# Single edits in a minibinder against a Pseudomonas DUF6482 family protein

The target was a DUF6482 family protein from an unclassified Pseudomonas.

Target sequence: MNKQELFHLAEQGSVDELNLLSLESGIYLLEIRTASHTSMLRNDQDKVMHLRSVEQARLLLEGLPPTPFFLVHASPYNEMCGLDDALQQPLRIPVSLEAWR

Starting binder sequence: HGEEELELLEALAEEEIEELFEEMEEALAGFGEEARRAMAFIRGELARLRAMGYSPAQILIVLRIFRRDLYYYFYEEYPRRRAQ

Predicted structure:
């Protein structure tokens, strides 16, 4: 879905979660979960939108109704510094939707 | 590994968290108020995660991600935007 569709659904209260997927390349993808399906945020060319930071995502989503927002880090080997139980699942951390800028 | 080893590793994670904050504050000092706002925001985010019960190890992973993001913004994106 595109940004306009996302804002429309969020204003209806139809967006359950926003998941910002952190890729190893330093690229983020925005996953949108609704009751019925999961979609990726796409640009006007219908390509999956690539974001460079969490703050860039916050700025993109400025004005969105309050929605649960998560940072997802999928690479378990980055968590292997002899630290605890993160090895078993992707790390999914609630973060503020409100931009620091 | 045993529980004593986990407690030691979490204590080491806490030390690394503090060292990373010191490193980031020094590295970003030249960017003035914008960097101070970004650092305060990150401290607030981590404090909330602590209150929710996330471990020092999990918080360290998140802080490293936030460090990567801020360094990209201030050292890569910020100069390019000023050059436009």
């Amino acid at each position: 879905m595109n940004k306009q569709e996302l804002f429309h659904l969020a204003e209806q209260g139809s967006v359950d979660e926003l998941n910002l997927l952190s890729l190893e390349s330093g690229i983020y993808l925005l996953e949108i979960r609704t009751a019925s399906h999961t979609s990726m945020l796409r640009n006007d060319q219908d390509k999956v939108m690539h974001l460079r930071s969490v703050e860039q995502a916050r700025l993109l989503l400025e004005g969105l109704p309050p929605t649960p927002f998560f940072l997802v880090h999928a690479s378990p080997y980055n968590e292997m510094c002899g630290l605890d139980d993160a090895l078993q699942q992707p790390l999914r951390i609630p973060v503020s939707l409100e931009a620091w800028r | 590994h045993g529980e004593e080893e986990l407690e030691l590793l979490e204590a080491l994670a806490e030390e690394e968290i503090e060292e990373l904050f010191e490193e980031m504050e020094e590295a970003l000092a030249g960017f003035g108020e914008e960097a101070r706002r970004a650092m305060a925001f990150i401290r607030g985010e981590l404090a909330r995660l602590r209150a929710m019960g996330y471990s020092p190890a999990q918080i360290l992973i998140v802080l490293r991600i936030f460090r990567r993001d801020l360094y990209y913004y201030f050292y890569e994106e910020y100069p390019r935007r000023r050059a436009q």

All structures and effects on binding described here were computed, and none was measured.

## 1. I61T

I61T, in the binder's third helix, improved predicted binding and became the baseline. Isoleucine had rested against target L91, whereas threonine reached both L91 and H73. The binder's first helix also joined the interface, with E5 against target M80, and L6 and L9 against target Y77. A smaller, more polar side chain may suit the spot beside the histidine and let the binder settle into this broader fit.

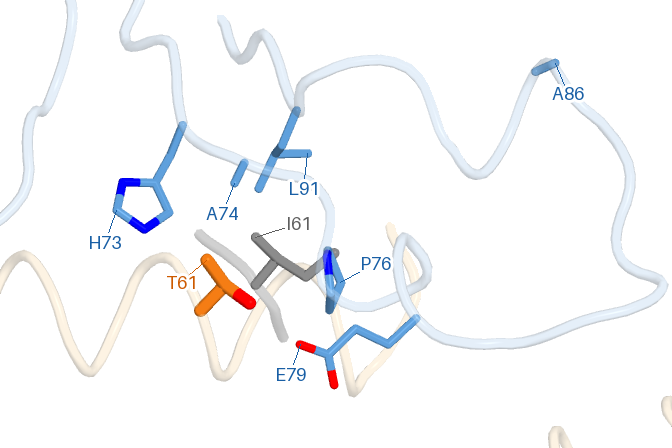
I61T with target H73, A74, P76 and L91, showing the old side chain in gray, the new one in orange and target residues in blue. The close-ups each come from a single predicted structure, whose polar contacts are dashed; a bond that most other predictions lack is treated as absent in the text.

## 2. E10L

The predicted effect of E10L, in the first helix, was strongly negative. The glutamate had formed a hydrogen bond with target Y77, which a leucine side chain cannot do. L10 found no lasting partner, and binder E5, L6 and L9 lost their contacts with target M80 and Y77. The hydrogen bond probably helped hold this helix against the target.

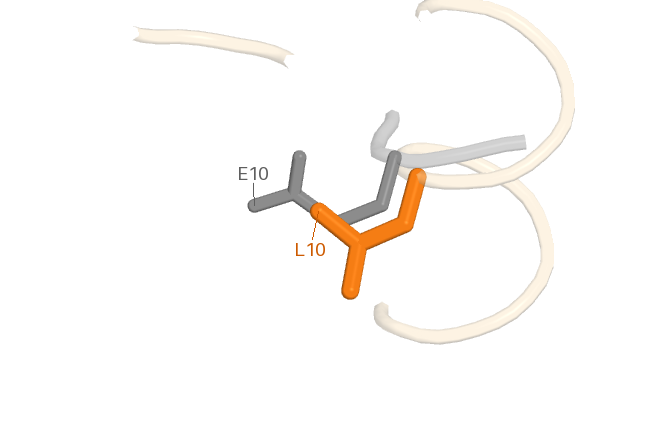
E10L, with the old binder laid onto the new pose and no target residue near enough to draw.

## 3. I65N

I65N, in the third helix, gave a much poorer predicted binder. Isoleucine had nestled among target Y28, L71 and H73. Asparagine stayed against L71 and hydrogen-bonded to Y28, but no longer reached H73. This largely hydrophobic and aromatic patch seemed to value nonpolar bulk over an added hydrogen bond.

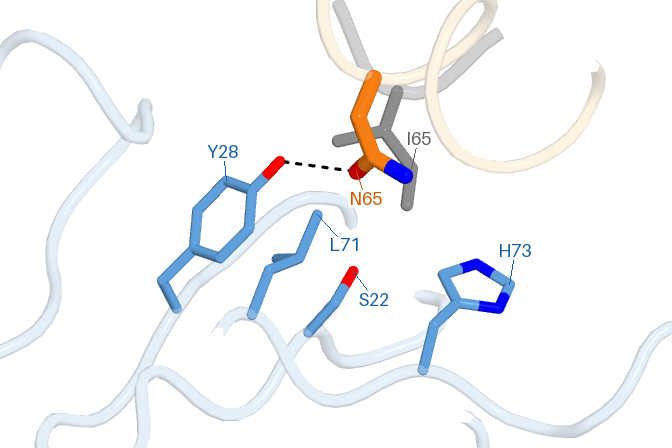
I65N with target S22, Y28, L71 and H73.

## 4. R48M

With R48M in the second helix, predicted binding was essentially unchanged, and the baseline kept its arginine. R48 had donated a hydrogen bond to the backbone of target P94, while methionine made no persistent contact. That bond apparently contributed little, perhaps because water could satisfy the same backbone group.

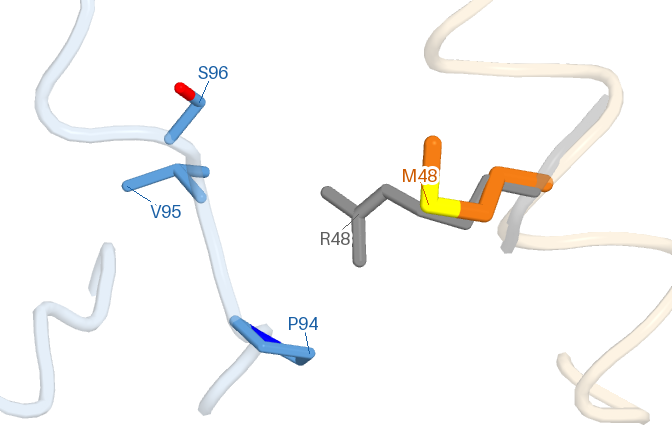
R48M with target P94, V95 and S96.

## 5. L6M

Predicted binding was sharply reduced by L6M, in the first helix. Leucine had lain against the ring of target Y77, but methionine did not hold that contact. Binder E5 and L9 also came away from the patch formed by target Y77 and M80. Since both residues are nonpolar, leucine's branched, less flexible shape may have been what mattered.

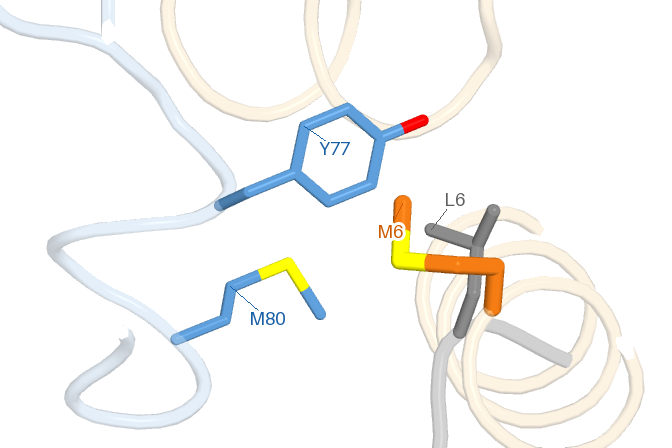
L6M with target Y77 and M80.

## 6. R68S

R68S, in the third helix, had a negative predicted effect. Arginine had hydrogen-bonded to target S22 and Y28 and lain against G26, and serine kept none of this. Binder D69 gained a bond to the backbone of target E55 but lost its bond to Y28. Serine was probably too short to reach the polar groups that arginine had bridged.

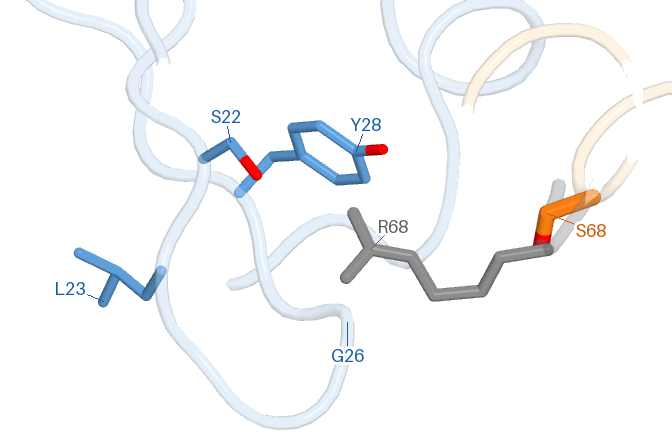
R68S with target S22, L23, G26 and Y28.

## 7. R68H

At the same position, R68H also produced a poorer predicted binder. Histidine only grazed target R52, giving up arginine's contacts with S22, G26 and Y28. Binder D69 again left target Y28, moving toward V54 and E55. A larger polar side chain was thus not enough, which suggested a need for arginine's reach and its spread of hydrogen-bond donors.

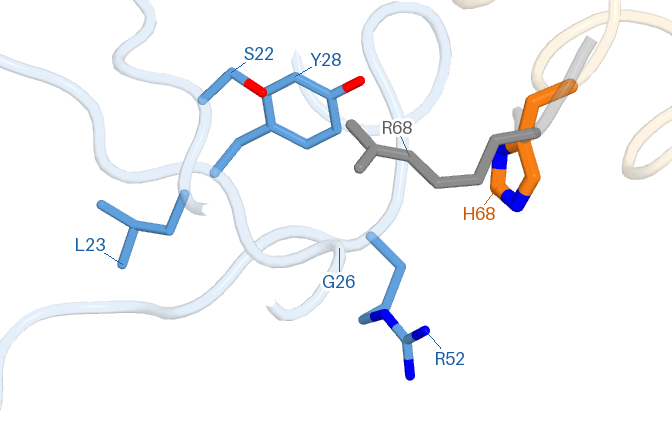
R68H with target S22, L23, G26, Y28 and R52.

## 8. D69N

D69N, in the third helix, greatly reduced predicted binding. Like aspartate, asparagine hydrogen-bonded to target Y28 and the V54 backbone and touched S53. However, it no longer lay against Y28, nor did binder I65, and binder R68 lost target S22 and G26. The two side chains are similar in shape, so the negative charge may have helped organize these neighbouring contacts.

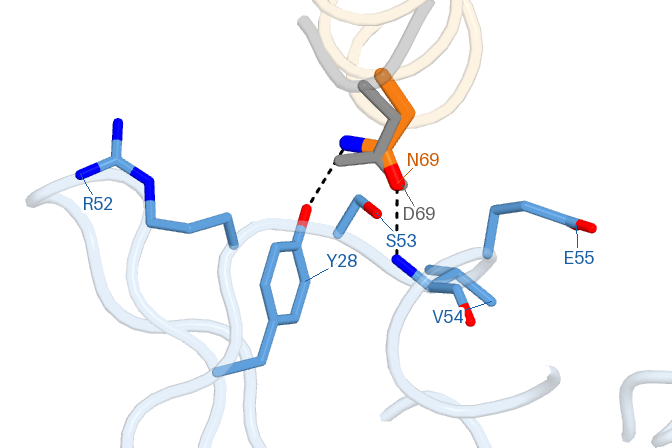
D69N with target Y28, R52, S53, V54 and E55.

## 9. E45R

E45R, in the second helix, had a strongly negative predicted effect. The baseline glutamate only brushed target V95 and S96, yet with arginine the binder could not be placed reliably on the target. Repulsion from target R58, which had formed a salt bridge with E45 in the starting design, was possible, but the baseline contacts did not explain so large a change.

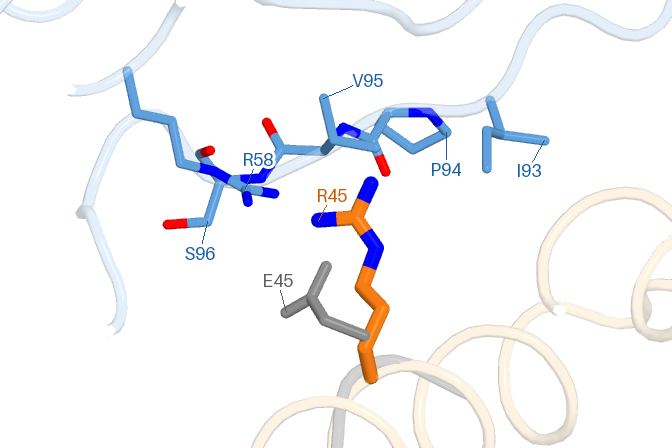
E45R laid onto the earlier design's pose, with target R58, I93, P94, V95 and S96.

## 10. E45N

Predicted binding was also reduced by E45N. The shorter, neutral asparagine lost glutamate's faint contact with target V95 and S96 and gained nothing in its place. Because no positive charge was added, repulsion could not be the whole explanation at this position. Glutamate may have offered a loose attraction to target R58.

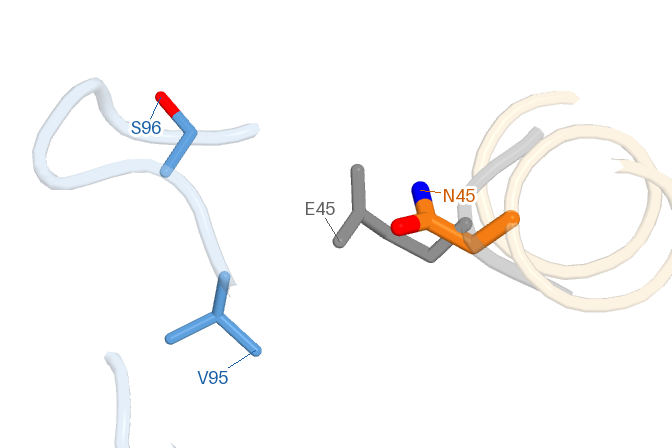
E45N with target V95 and S96.

## 11. Q58F

The variant carrying Q58F, near the start of the third helix, was a far poorer predicted binder. Glutamine had fitted against target P76, Y77 and L91, whereas phenylalanine only skimmed L91. The first helix lost its contacts with target Y77 and M80, despite new interactions along the second helix. The rigid ring was probably too bulky for the space that the flexible glutamine had occupied.

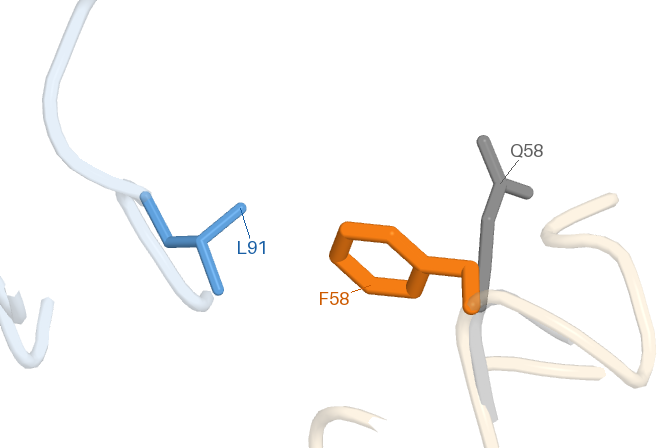
Q58F with target L91, the old binder laid onto the new pose.

## 12. T61V

The predicted effect of T61V, in the third helix, was negative. Valine kept threonine's contact with target L91 but lost H73, and binder E5, L6 and L9 left the target, much as with the original isoleucine. Valine is close to threonine in shape, so the comparison pointed to the hydroxyl group rather than small size alone, although no hydrogen bond from T61 to the target was seen.

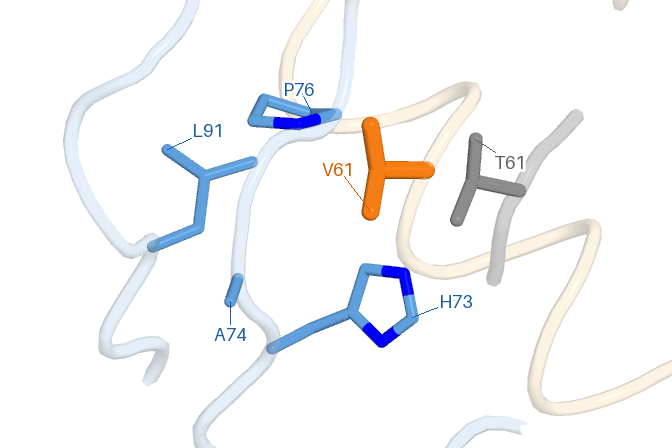
T61V with target H73, A74, P76 and L91.

## 13. E77Q

E77Q, late in the third helix, left predicted binding about the same and was not carried forward. The glutamate had formed a salt bridge with target R101, and the neutral glutamine had no stable partner. This charge pair, at the target's C-terminus, was probably too exposed or mobile to add much.

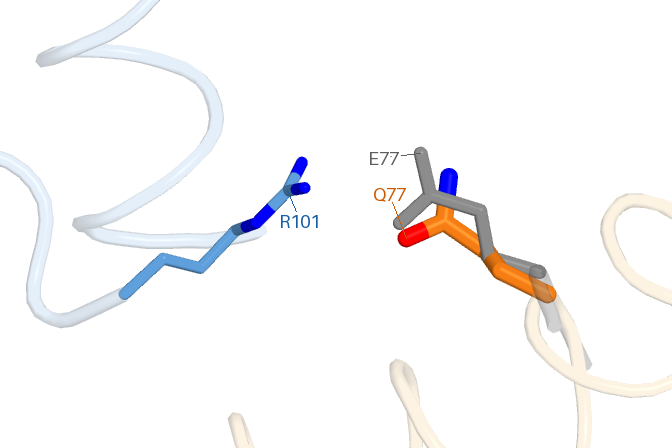
E77Q with target R101.

## 14. D69P

D69P, in the third helix, reduced predicted binding. Proline touched only target S53, losing aspartate's hydrogen bonds to Y28 and the V54 backbone. Binder I65 and R68 lost the same contacts as with D69N, consistent with an organizing role for the carboxylate. Proline can also distort a helix, and the contacts did not explain why it cost less than asparagine.

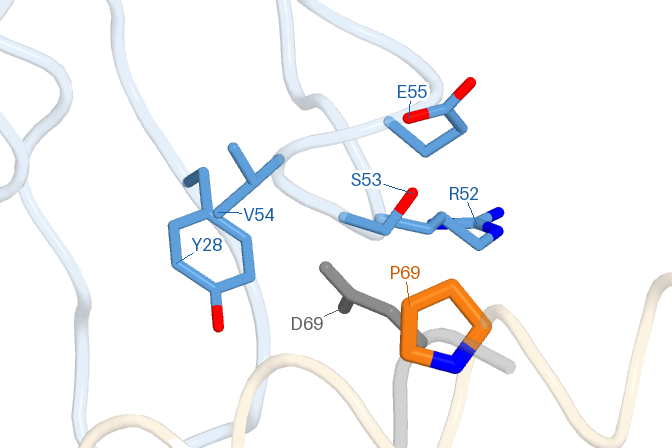
D69P with target Y28, R52, S53, V54 and E55.

## 15. F74A

A poorer predicted binder resulted from F74A, in the third helix. Phenylalanine had leaned on target W100, which alanine did not reach. In the second helix, binder E34 also lost W100 and F41 lost target R58. The ring may therefore have both covered the tryptophan and supported the adjacent helix.

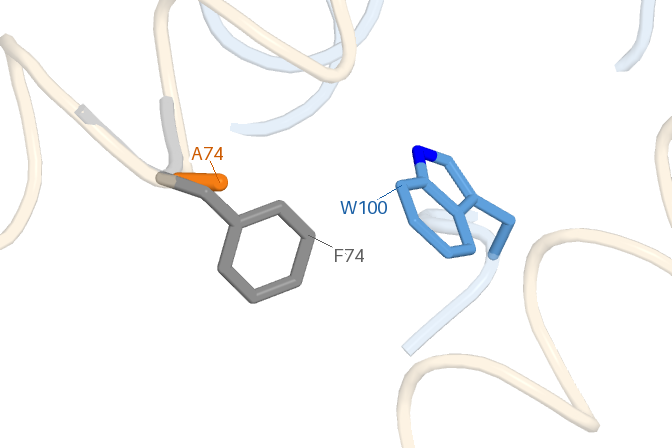
F74A with target W100.

## 16. R68T

R68T, in the third helix, had a negative effect on predicted binding. Threonine replaced none of arginine's contacts with target S22, G26 and Y28, and binder I65 and D69 lost interactions with Y28 as well. The pattern matched R68S, supporting the inference that a short side chain could not span this site.

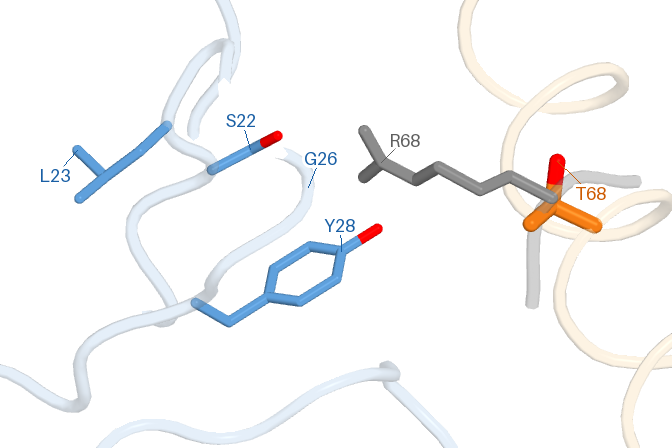
R68T with target S22, L23, G26 and Y28.

## 17. E45G

Predicted binding was much reduced with E45G, in the second helix. Where glutamate had lightly touched target V95 and S96, glycine left the complex without a dependable modelled arrangement. Glycine removes the charge and tends to destabilize helices, and either could have contributed. As with arginine and asparagine, the direct contacts did not account for the loss.

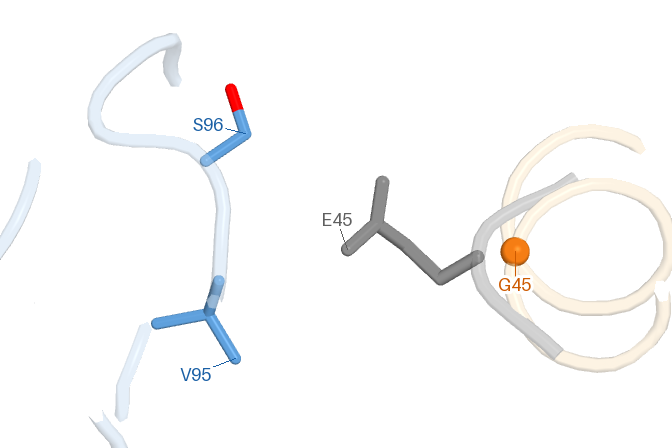
E45G laid onto the earlier design's pose, with target V95 and S96.

## 18. L6E

L6E, in the first helix, made the design a poorer predicted binder. Glutamate lost leucine's contact with target Y77, and binder E5 and L9 again detached from the Y77 and M80 patch. Both methionine and glutamate thus failed to keep the helix seated, suggesting a specific fit for leucine. The contacts did not show why the charged residue was the less costly replacement.

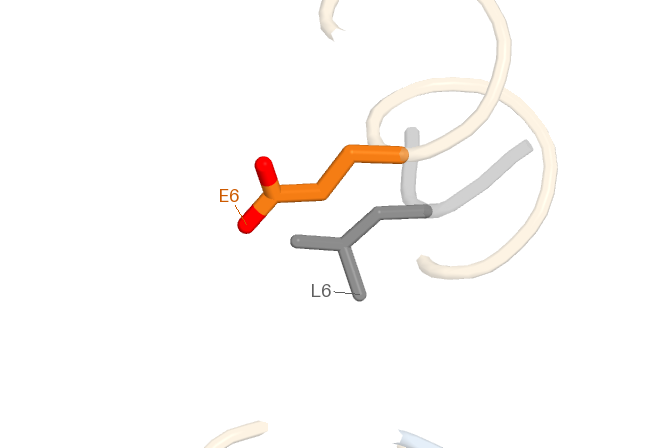
L6E, with the old binder laid onto the new pose and no target residue close enough to draw.

## 19. F66Y

F66Y, in the third helix, greatly improved predicted binding and became the baseline. Phenylalanine had made only marginal contact with target L71, whereas tyrosine settled against V54. Binder R81 was also no longer close to the like-charged target R101. The added hydroxyl may have repositioned the ring for a snugger fit, but no hydrogen bond from it to the target appeared, and the contacts only partly explained the large gain.

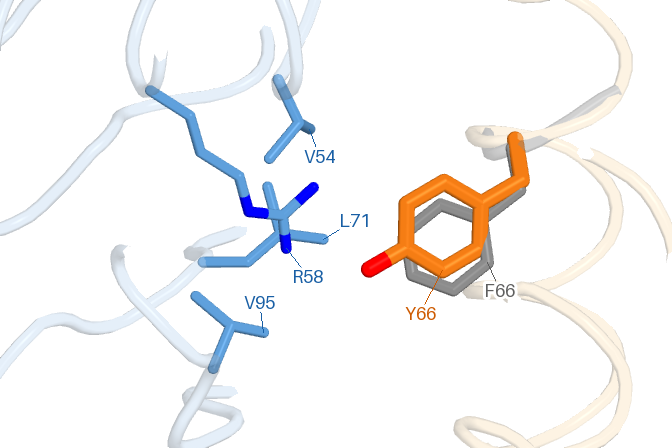
F66Y with target V54, R58, L71 and V95.

## What the predictions favor

The best design carried I61T+F66Y. It was a far better predicted binder than the starting design, and its interface was modelled with confidence.

Final binder sequence: HGEEELELLEALAEEEIEELFEEMEEALAGFGEEARRAMAFIRGELARLRAMGYSPAQILTVLRIYRRDLYYYFYEEYPRRRAQ

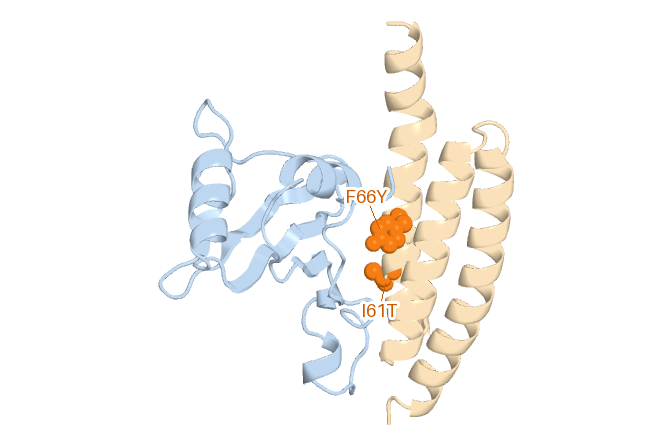
The whole final complex, with the target in pale blue, the binder in pale orange and the side chains changed by I61T+F66Y as orange spheres.

The predictions favored an interface centred on the binder's third helix. It needed a small hydroxyl-bearing threonine at 61 beside target H73 and L91, a nonpolar isoleucine at 65 against target Y28, L71 and H73, and a tyrosine at 66 against target V54. Binder R68 and D69 supplied hydrogen bonds around target S22, Y28 and the V54 backbone, and every replacement of either reduced predicted binding.

The patch around target Y77 and M80 favored contact with the first helix, through a branched leucine at binder position 6 and a hydrogen-bonding glutamate at 10, with a flexible glutamine nearby at 58. Glutamate was preferred at binder position 45 despite its sparse contacts. So was phenylalanine at 74, although its contact with target W100 did not persist in the final model. Binder R48 and E77 each tolerated the neutral replacement tried.

The predictions argued against a bulky ring at 58, a purely nonpolar side chain at 10 or 61, a polar one at 65, shorter residues at 68 and removal of the charge at 45 or 69. Even close chemical relatives were not interchangeable: L6M and D69N were strongly disfavored, while F66Y gave the largest predicted gain.